# MioC design review: a surface of loops and helix ends

The binder covers a surface of MioC, a protein from Gammaproteobacteria, where several loops meet the beginnings of two helices. Glycines and nonpolar side chains lie there alongside acidic residues.

Target sequence: MSSVQIIVGSMLGGTEYVAEACEETLNKLDHTVDIHLKPDLKTVINNTFHANNEQNNDSVLAQNPIWIICTSTHGAGDYPDNIKQFVSDLSNCDQDLSTVTFLTIGIGDSSYDTFCKAAIDLSNLLISIGCKEIVQIKTLDMSEDIDPEELAQQWISTNKDLLSI

Starting minibinder, 84 residues: QEKDLSKLKDLFIEFARENRDEFRDIIKKFRKDIKFDNFDNHEDIREIARFFKKFFDEKGIPINFTEDDKEKLLKIFRKARYFE

Predicted structure:
């Protein structure tokens, strides 16, 4: 079983803590996690596909790799600066990623027209290159008085069966 | 009043982006819900207050602190770390 790869889009650090909360819950569900705060596509792909080979397990028992997108939206609907290169590399990637499954958490403020646009756009990009979205995007609306770390943990727990056979 | 707070929030988020390293160092200490009355460690509150003072000084905003104002500012601080 490869580690779950969490790709974080955040400039001010709060979305990183949502990712860490997800990691905590995933660890309790017996998933190992790699969090990418400055994601590099080659590193993410290497963790995704080469970690499985180190298990020396029967390939019949292998699970599809899991990526989690956890991102806020910058400015007028742009990606946070820390993931712009990752997204660009992903758009130009020639490697077959069709075995990758993913979940998406968007963090934003619904008072803006661009609420969670980065999360939606990256999800659509992943779908367009063959990745499988296994659950509808989770949006965390900071215009409300919420605990986004707790809500993300609850959402991961609710969907735990989608993370395994 | 809500319009003034919305403008203040937007200005603060821009200031936090311009002072990203300092802001991120402070938020590492205040990861969960923070209230002034929930902390025994006044150094943590002093760091938030110093960051807001720098913000208000740079923007030329006069400060008139009530307890309600402090809670509103703390909410702005907490939310800024999640919004960009």
């Amino acid at each position: 079983m490869s580690s779950v790869q969490i790709i974080v889009g955040s400039m001010l650090g709060g979305t990183e803590y949502v990712a860490e909360a997800c990691e905590e819950t995933l660890n309790k569900l017996d998933h190992t996690v790699d969090i990418h705060l400055k994601p590099d596509l080659k590193t993410v792909i290497n963790n995704t596909f080469h970690a499985n080979n180190e298990q020396n397990n029967d390939s019949v028992l292998a699970q599809n790799p899991i990526w989690i997108i956890c991102t806020s939206t910058h400015g007028a609907g742009d990606y946070p600066d820390n993931i712009k290169q990752f997204v660009s590399d992903l758009s130009n990637c020639d490697q077959d990623l069709s075995t990758v499954t993913f979940l998406t958490i968007g963090i934003g403020d619904s008072s803006y027209d661009t609420f969670c646009k980065a999360a939606i756009d990256l999800s659509n990009l992943l779908i367009s290159i063959g990745c499988k979205e296994i659950v509808q995007i989770k949006t965390l609306d900071m215009s409300e008085d919420i605990d986004p770390e707790e809500l993300a943990q609850q959402w991961i727990s609710t969907n735990k069966d989608l993370l395994s056979i | 009043q809500e319009k003034d707070l919305s403008k203040l929030k937007d200005l603060f988020i821009e200031f936090a982006r311009e002072n990203r390293d300092e802001f991120r160092d402070i938020i590492k200490k205040f990861r969960k819900d923070i209230k002034f009355d929930n902390f025994d460690n006044h150094e943590d509150i002093r760091e938030i207050a110093r960051f807001f003072k720098k913000f208000f000084d740079e923007k030329g905003i006069p400060i008139n602190f009530t307890e309600d104002d402090k809670e509103k500012l703390l909410k702005i601080f907490r939310k800024a770390r999640y919004f960009e």

Every structure and binding outcome here is computed, and none has been measured. The starting design has no reliable docked position, so its contacts are unknown.

## The binder's helices

Round 1 makes p.Arg31Glu in helix 2. Once this charge is reversed, the binder is predicted to grip the target about as tightly as the running best, here the starting design. Docking remains uncertain, and the substitution is dropped.

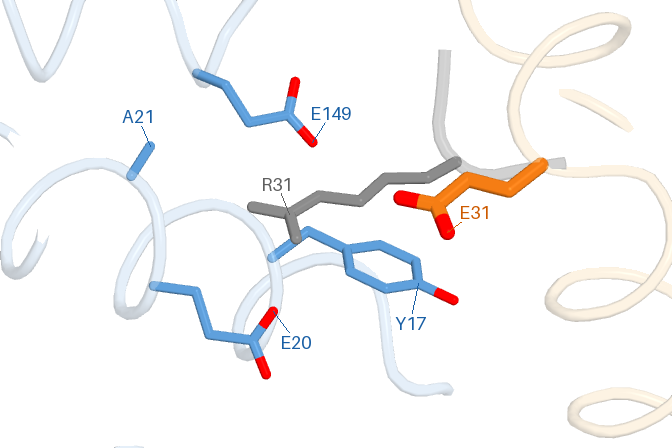
The site of p.Arg31Glu with target Tyr17, Glu20, Ala21 and Glu149, showing the old side chain in gray, the new in orange and target residues in blue. Only one of the repeated predictions is pictured each time, with dashes for its possible hydrogen bonds; the text goes by what most predictions agree on, which may be fewer bonds.

Round 2 combines p.Arg24Phe, p.Arg31Glu and p.Lys32Arg in helix 2 with p.Phe83Leu in helix 4. As long as these are included, the binder is expected to underperform the running best. No dependable contacts explain why, and the set is discarded.

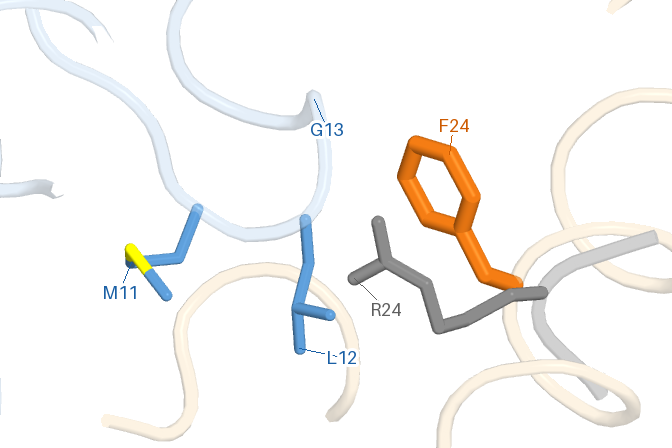
The site of p.Arg24Phe with target Met11, Leu12 and Gly13, the old binder overlaid on the new pose.

Round 3 modifies the binder through p.Tyr82Ala in helix 4, and its predicted affinity falls. Losing the ring may cost packing, though neither design docks clearly enough to tell. Tyr82 stays.

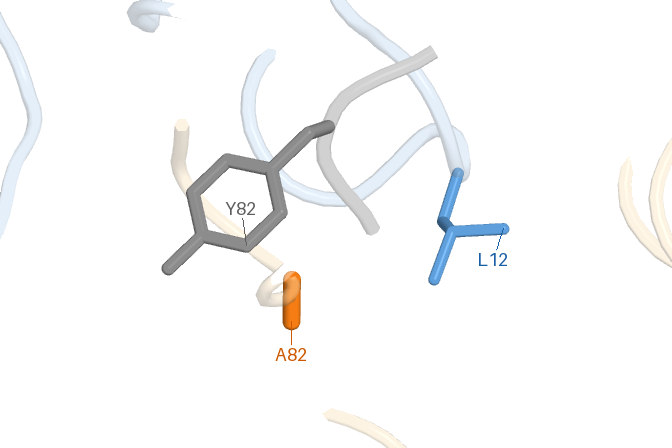
The site of p.Tyr82Ala with target Leu12, the old binder overlaid on the new pose.

Round 4 makes p.Arg17Gln in helix 1. With this charge removed, the modelled grip is about as tight as that of the running best. The binder's placement is still unresolved, and Arg17 is retained.

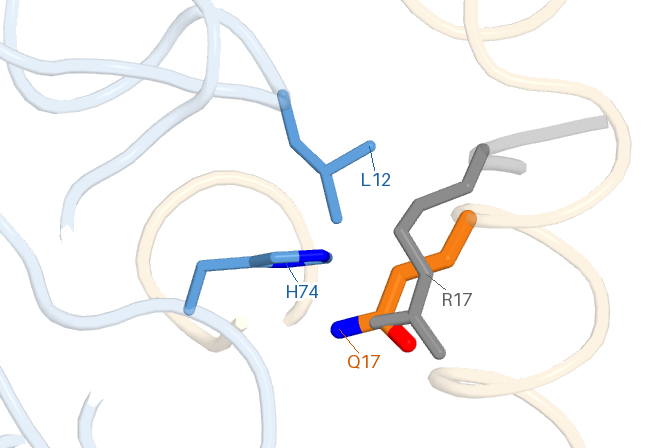
The site of p.Arg17Gln with target Leu12 and His74.

## The target's Asp109 loop and Gly14 edge

Round 5 pairs p.Lys79Ile with p.Phe83Ser, both in helix 4 and without known contacts. With both included, the binder is predicted to outbind the running best, and it takes over that role. It now docks convincingly: Ile79 rests against target Asp109, while Ser83 grazes target Leu12. A compact nonpolar group and less bulk may help the helix settle, but the two effects cannot be separated.

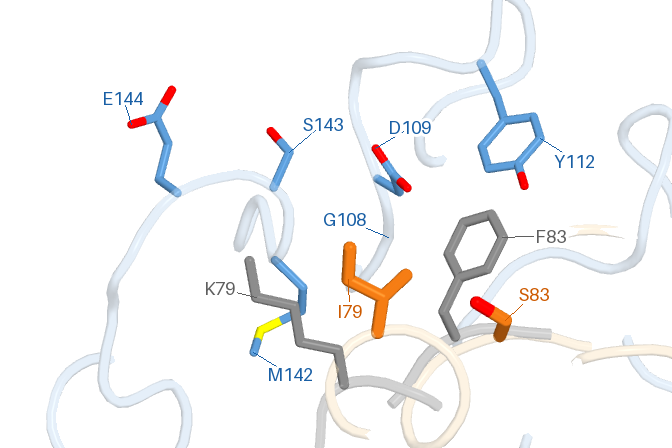
The sites of p.Phe83Ser and p.Lys79Ile with target Gly108, Asp109, Tyr112, Met142, Ser143 and Glu144.

Round 6 makes p.Lys9Asn in helix 1. Lys9 forms a salt bridge with target Asp109, hydrogen-bonds to Ser111 and lies against Tyr112. Computed affinity falls, and docking becomes unreliable. Short, neutral asparagine probably lacks the reach and charge to hold this loop, so Lys9 stays.

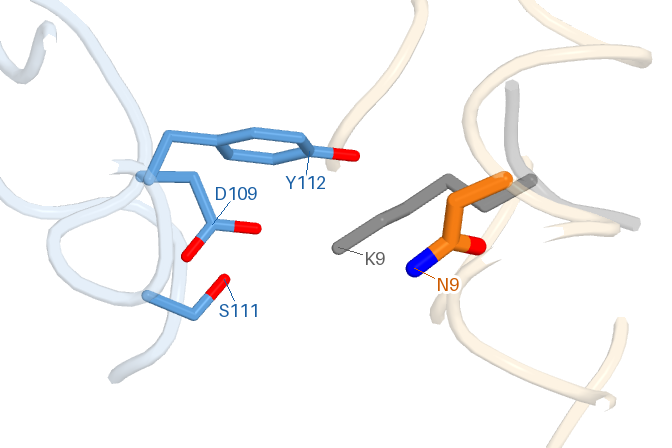
The site of p.Lys9Asn with target Asp109, Ser111 and Tyr112.

Round 7 makes p.Arg81Phe in helix 4, where Arg81 shares a backbone hydrogen bond with target Gly14. Once it is made, the binder is predicted to grip more tightly, becoming the running best. Phe81 keeps that bond and covers target Gly13, Gly14 and Tyr17. Glycines leave the backbone exposed, which plausibly suits a nonpolar cover. Other contacts shift too: binder Tyr82 gains hydrogen bonds to target Thr15 and Glu149 but leaves Ile107.

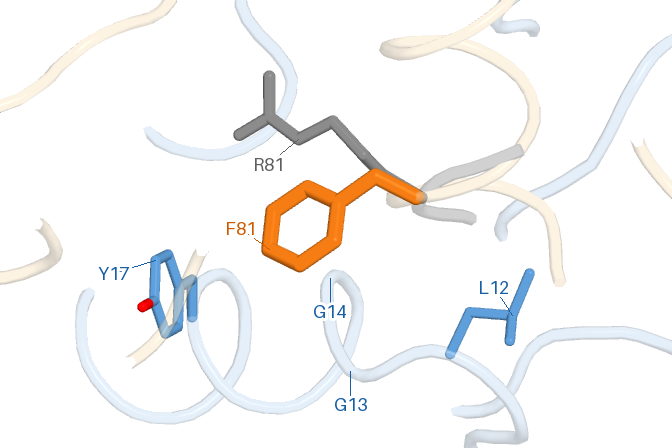
The site of p.Arg81Phe with target Leu12, Gly13, Gly14 and Tyr17.

## The target's acidic rim and Met142 patch

Round 8 makes p.Lys35Arg in helix 2, where the lysine has no consistent partner. With it included, the binder is expected to track the running best closely. Arg35 forms a salt bridge with target Asp147, but competition from water may leave that pairing little net value. Lys35 is kept.

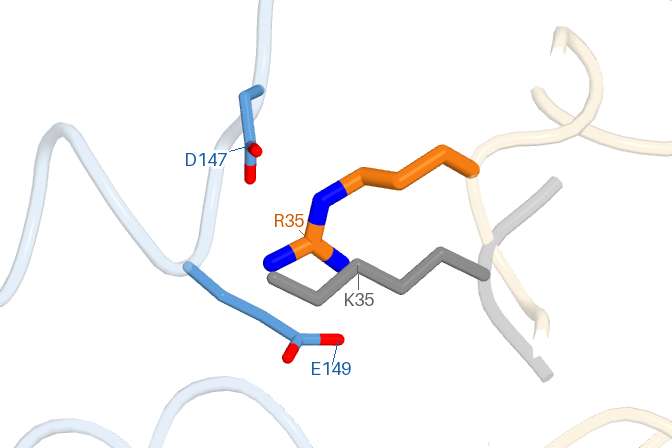
The site of p.Lys35Arg with target Asp147 and Glu149.

Round 9 combines p.Lys9Leu, p.Arg17Ala, p.Tyr82Lys and p.Glu84Asn. Lys9 holds the target's Asp109 loop, Arg17 leans on target His74, and terminal Glu84 engages target Met11, Leu12 and Ser72. Tyr82 nestles among target Gly14, Val18, Met142, Pro148 and Glu149. Predicted affinity falls steeply, and the binder has no clear placement. Several anchors change at once, so none alone takes the blame, and all four substitutions are dropped.

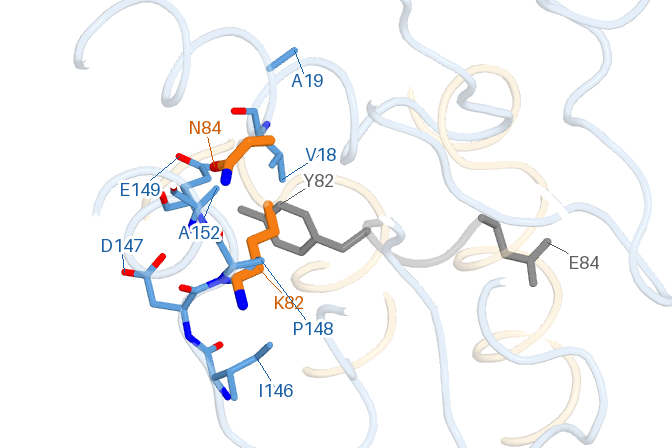
The sites of p.Tyr82Lys and p.Glu84Asn with target Val18, Ala19, Ile146, Asp147, Pro148, Glu149 and Ala152, the variant overlaid on the earlier pose.

Round 10 makes p.Tyr82Val alone, replacing that nestled ring and its hydrogen bond to target Glu149. The modelled grip is far looser than that of the running best, and docking becomes uncertain. Valine is nonpolar but probably too short to fill the pocket, and it has no hydroxyl. This fits the earlier alanine result, and Tyr82 remains.

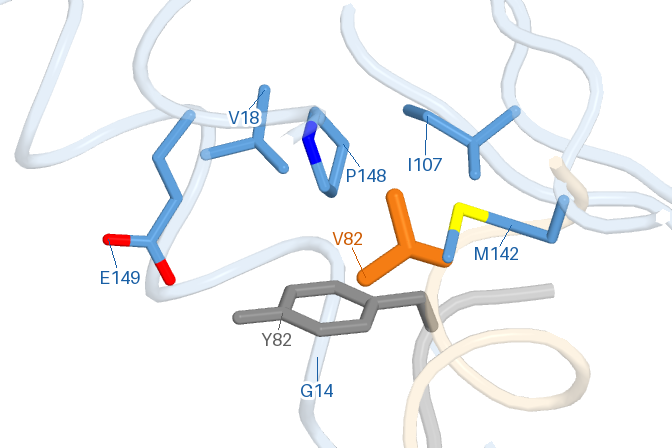
The site of p.Tyr82Val with target Gly14, Val18, Ile107, Met142, Pro148 and Glu149, the variant overlaid on the earlier pose.

Round 11 makes p.Ile79Ala, trimming a side chain that rests on target Asp109 and Met142. The binder is predicted to underperform the running best by a wide margin, with no trustworthy pose. A methyl group likely cannot span the two residues, so Ile79 stays.

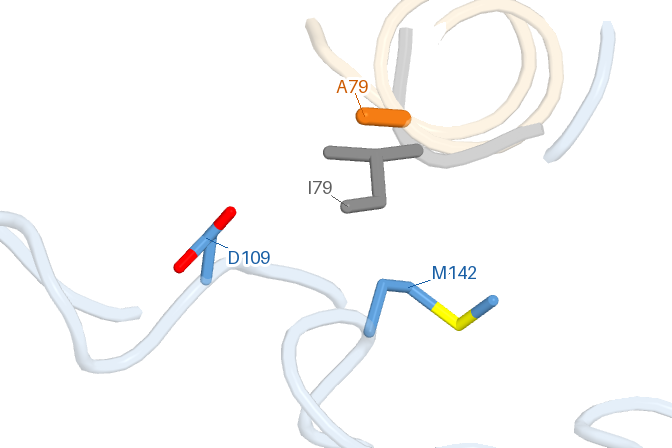
The site of p.Ile79Ala with target Asp109 and Met142.

Round 12 combines p.Lys28Arg, p.Arg31His, p.Arg78Lys and p.Phe81Leu. Lys28 brushes target Tyr17, while Arg31 lies against it and pairs with target Glu20. Arg78 touches target Met142 and the Ile146 backbone, and Phe81 covers the Gly14 edge. Computed affinity rises, and all four enter the running best.

Arg28 and His31 still meet target Tyr17, Lys78 stays on Met142, and Leu81 keeps its packing and backbone bond with Gly14. The Glu20 salt bridge disappears. These contacts do not explain the gain, though they suggest that position 81 can do without a ring.

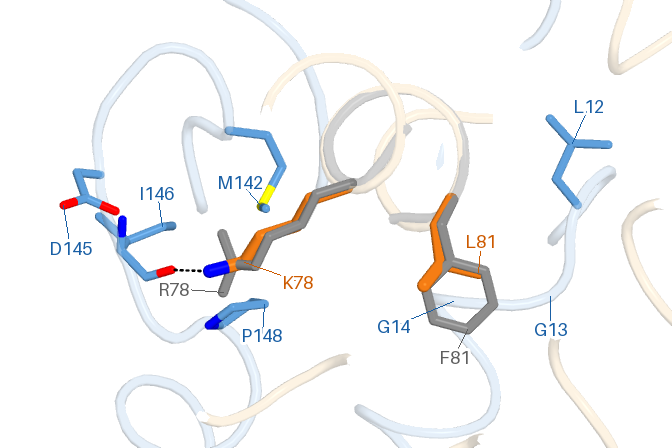
The sites of p.Phe81Leu and p.Arg78Lys with target Leu12, Gly13, Gly14, Met142, Asp145, Ile146 and Pro148.

## The target's Leu12 and His74 loops

Round 13 makes p.Ala80Val in helix 4, where alanine only skims target Leu12. Once it is made, the predicted grip tightens, and the variant becomes the running best. Valine also just skims Leu12, while binder Arg20 loses a salt bridge with target Asp81 and binder Ser83 loses a hydrogen bond to the target's Gly108 backbone. The contacts offer no explanation for the gain.

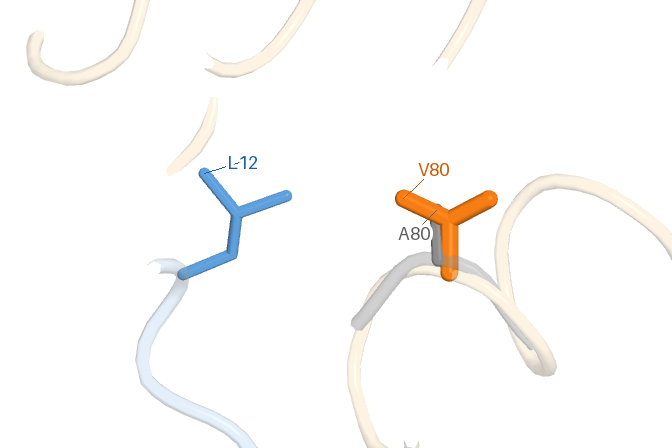
The site of p.Ala80Val with target Leu12.

Round 14 pairs p.Arg17Asp with p.Ile61Val. Arg17 hydrogen-bonds to and lies against target His74, whereas Ile61, in a loop, has no lasting target contact. With both included, the binder is expected to underperform the running best, and neither is kept. Asp17 merely brushes target Met11, Leu12 and His74, although binder Glu84 gains a hydrogen bond to His74. Lost reach at position 17 may matter, but glutamine made little difference in the undocked start, and Val61 could affect the fold.

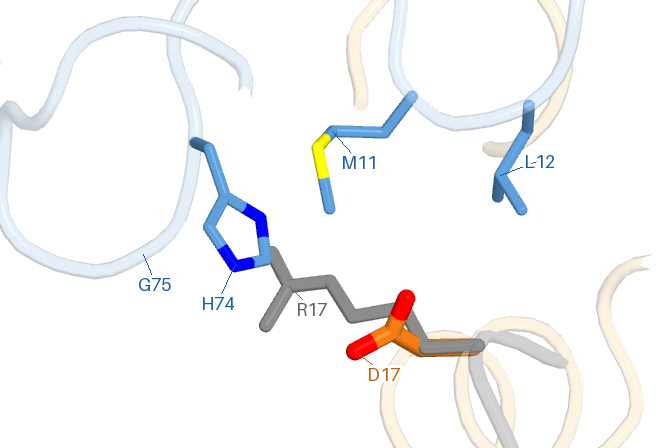
The site of p.Arg17Asp with target Met11, Leu12, His74 and Gly75.

Round 15 combines p.Ile79His, p.Val80Ile, p.Ser83Tyr and p.Glu84Tyr. Ile79 rests on target Asp109 and Met142, Val80 skims Leu12, Ser83 sits against Gly108, and Glu84 engages Met11, Leu12 and Ser72. Predicted affinity falls sharply, and the set is discarded.

His79 hydrogen-bonds to target Asp109 but leaves Met142, Ile80 still skims Leu12, and Tyr84 loses the Ser72 bond. Tyr83 spreads onto target Asp109 and Tyr112, while binder Lys9 loses its hold on that loop. The new ring may crowd out the lysine, though no variant tests this alone.

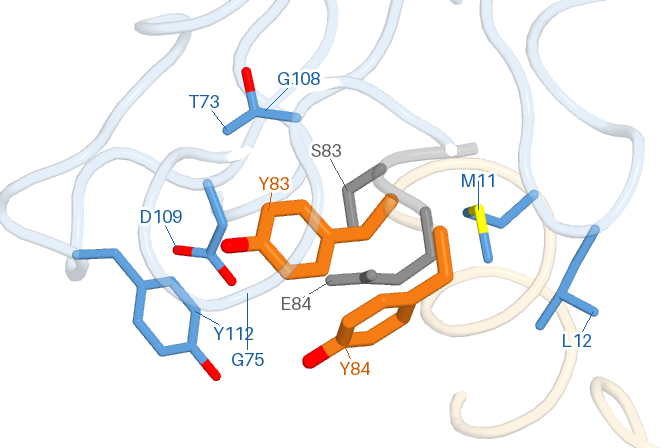
The sites of p.Glu84Tyr and p.Ser83Tyr with target Met11, Leu12, Thr73, Gly75, Gly108, Asp109 and Tyr112.

## The interface as a whole

The best design overall comes from round 13, with a confidently modelled interface and far better predicted binding than the start. It carries p.Lys28Arg, p.Arg31His, p.Arg78Lys, p.Lys79Ile, p.Ala80Val, p.Arg81Leu and p.Phe83Ser.

Final sequence: QEKDLSKLKDLFIEFARENRDEFRDIIRKFHKDIKFDNFDNHEDIREIARFFKKFFDEKGIPINFTEDDKEKLLKIFKIVLYSE

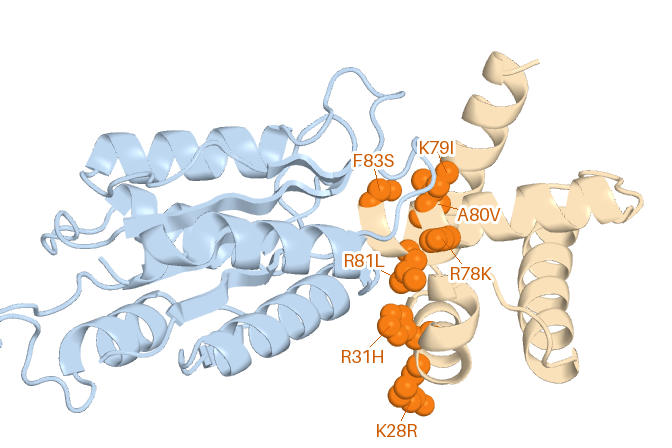
The whole final complex, with the target in pale blue, the binder in pale orange and side chains that differ from the start as orange spheres.

The predictions favor a binder anchored by helix 4: Tyr82 filling the pocket around target Val18, Met142 and Pro148, and nonpolar Ile79 spanning target Asp109 and Met142. They also favor a nonpolar residue at binder position 81 over target Gly14, valine over alanine at 80, and a long, positive Lys9 reaching target Asp109.

With less certain support, they favor a small residue at binder position 83 and arginine at 17, beside target His74. Helix 2 covers target Leu12 and Tyr17 in the model, and the binder's terminal backbone bonds to target Met11 and Leu12.

The predictions argue against shrinking binder positions 79 or 82, neutralizing Lys9, or adding bulk across the binder's tail. An extra salt bridge at the target's acidic rim does not by itself improve predicted binding.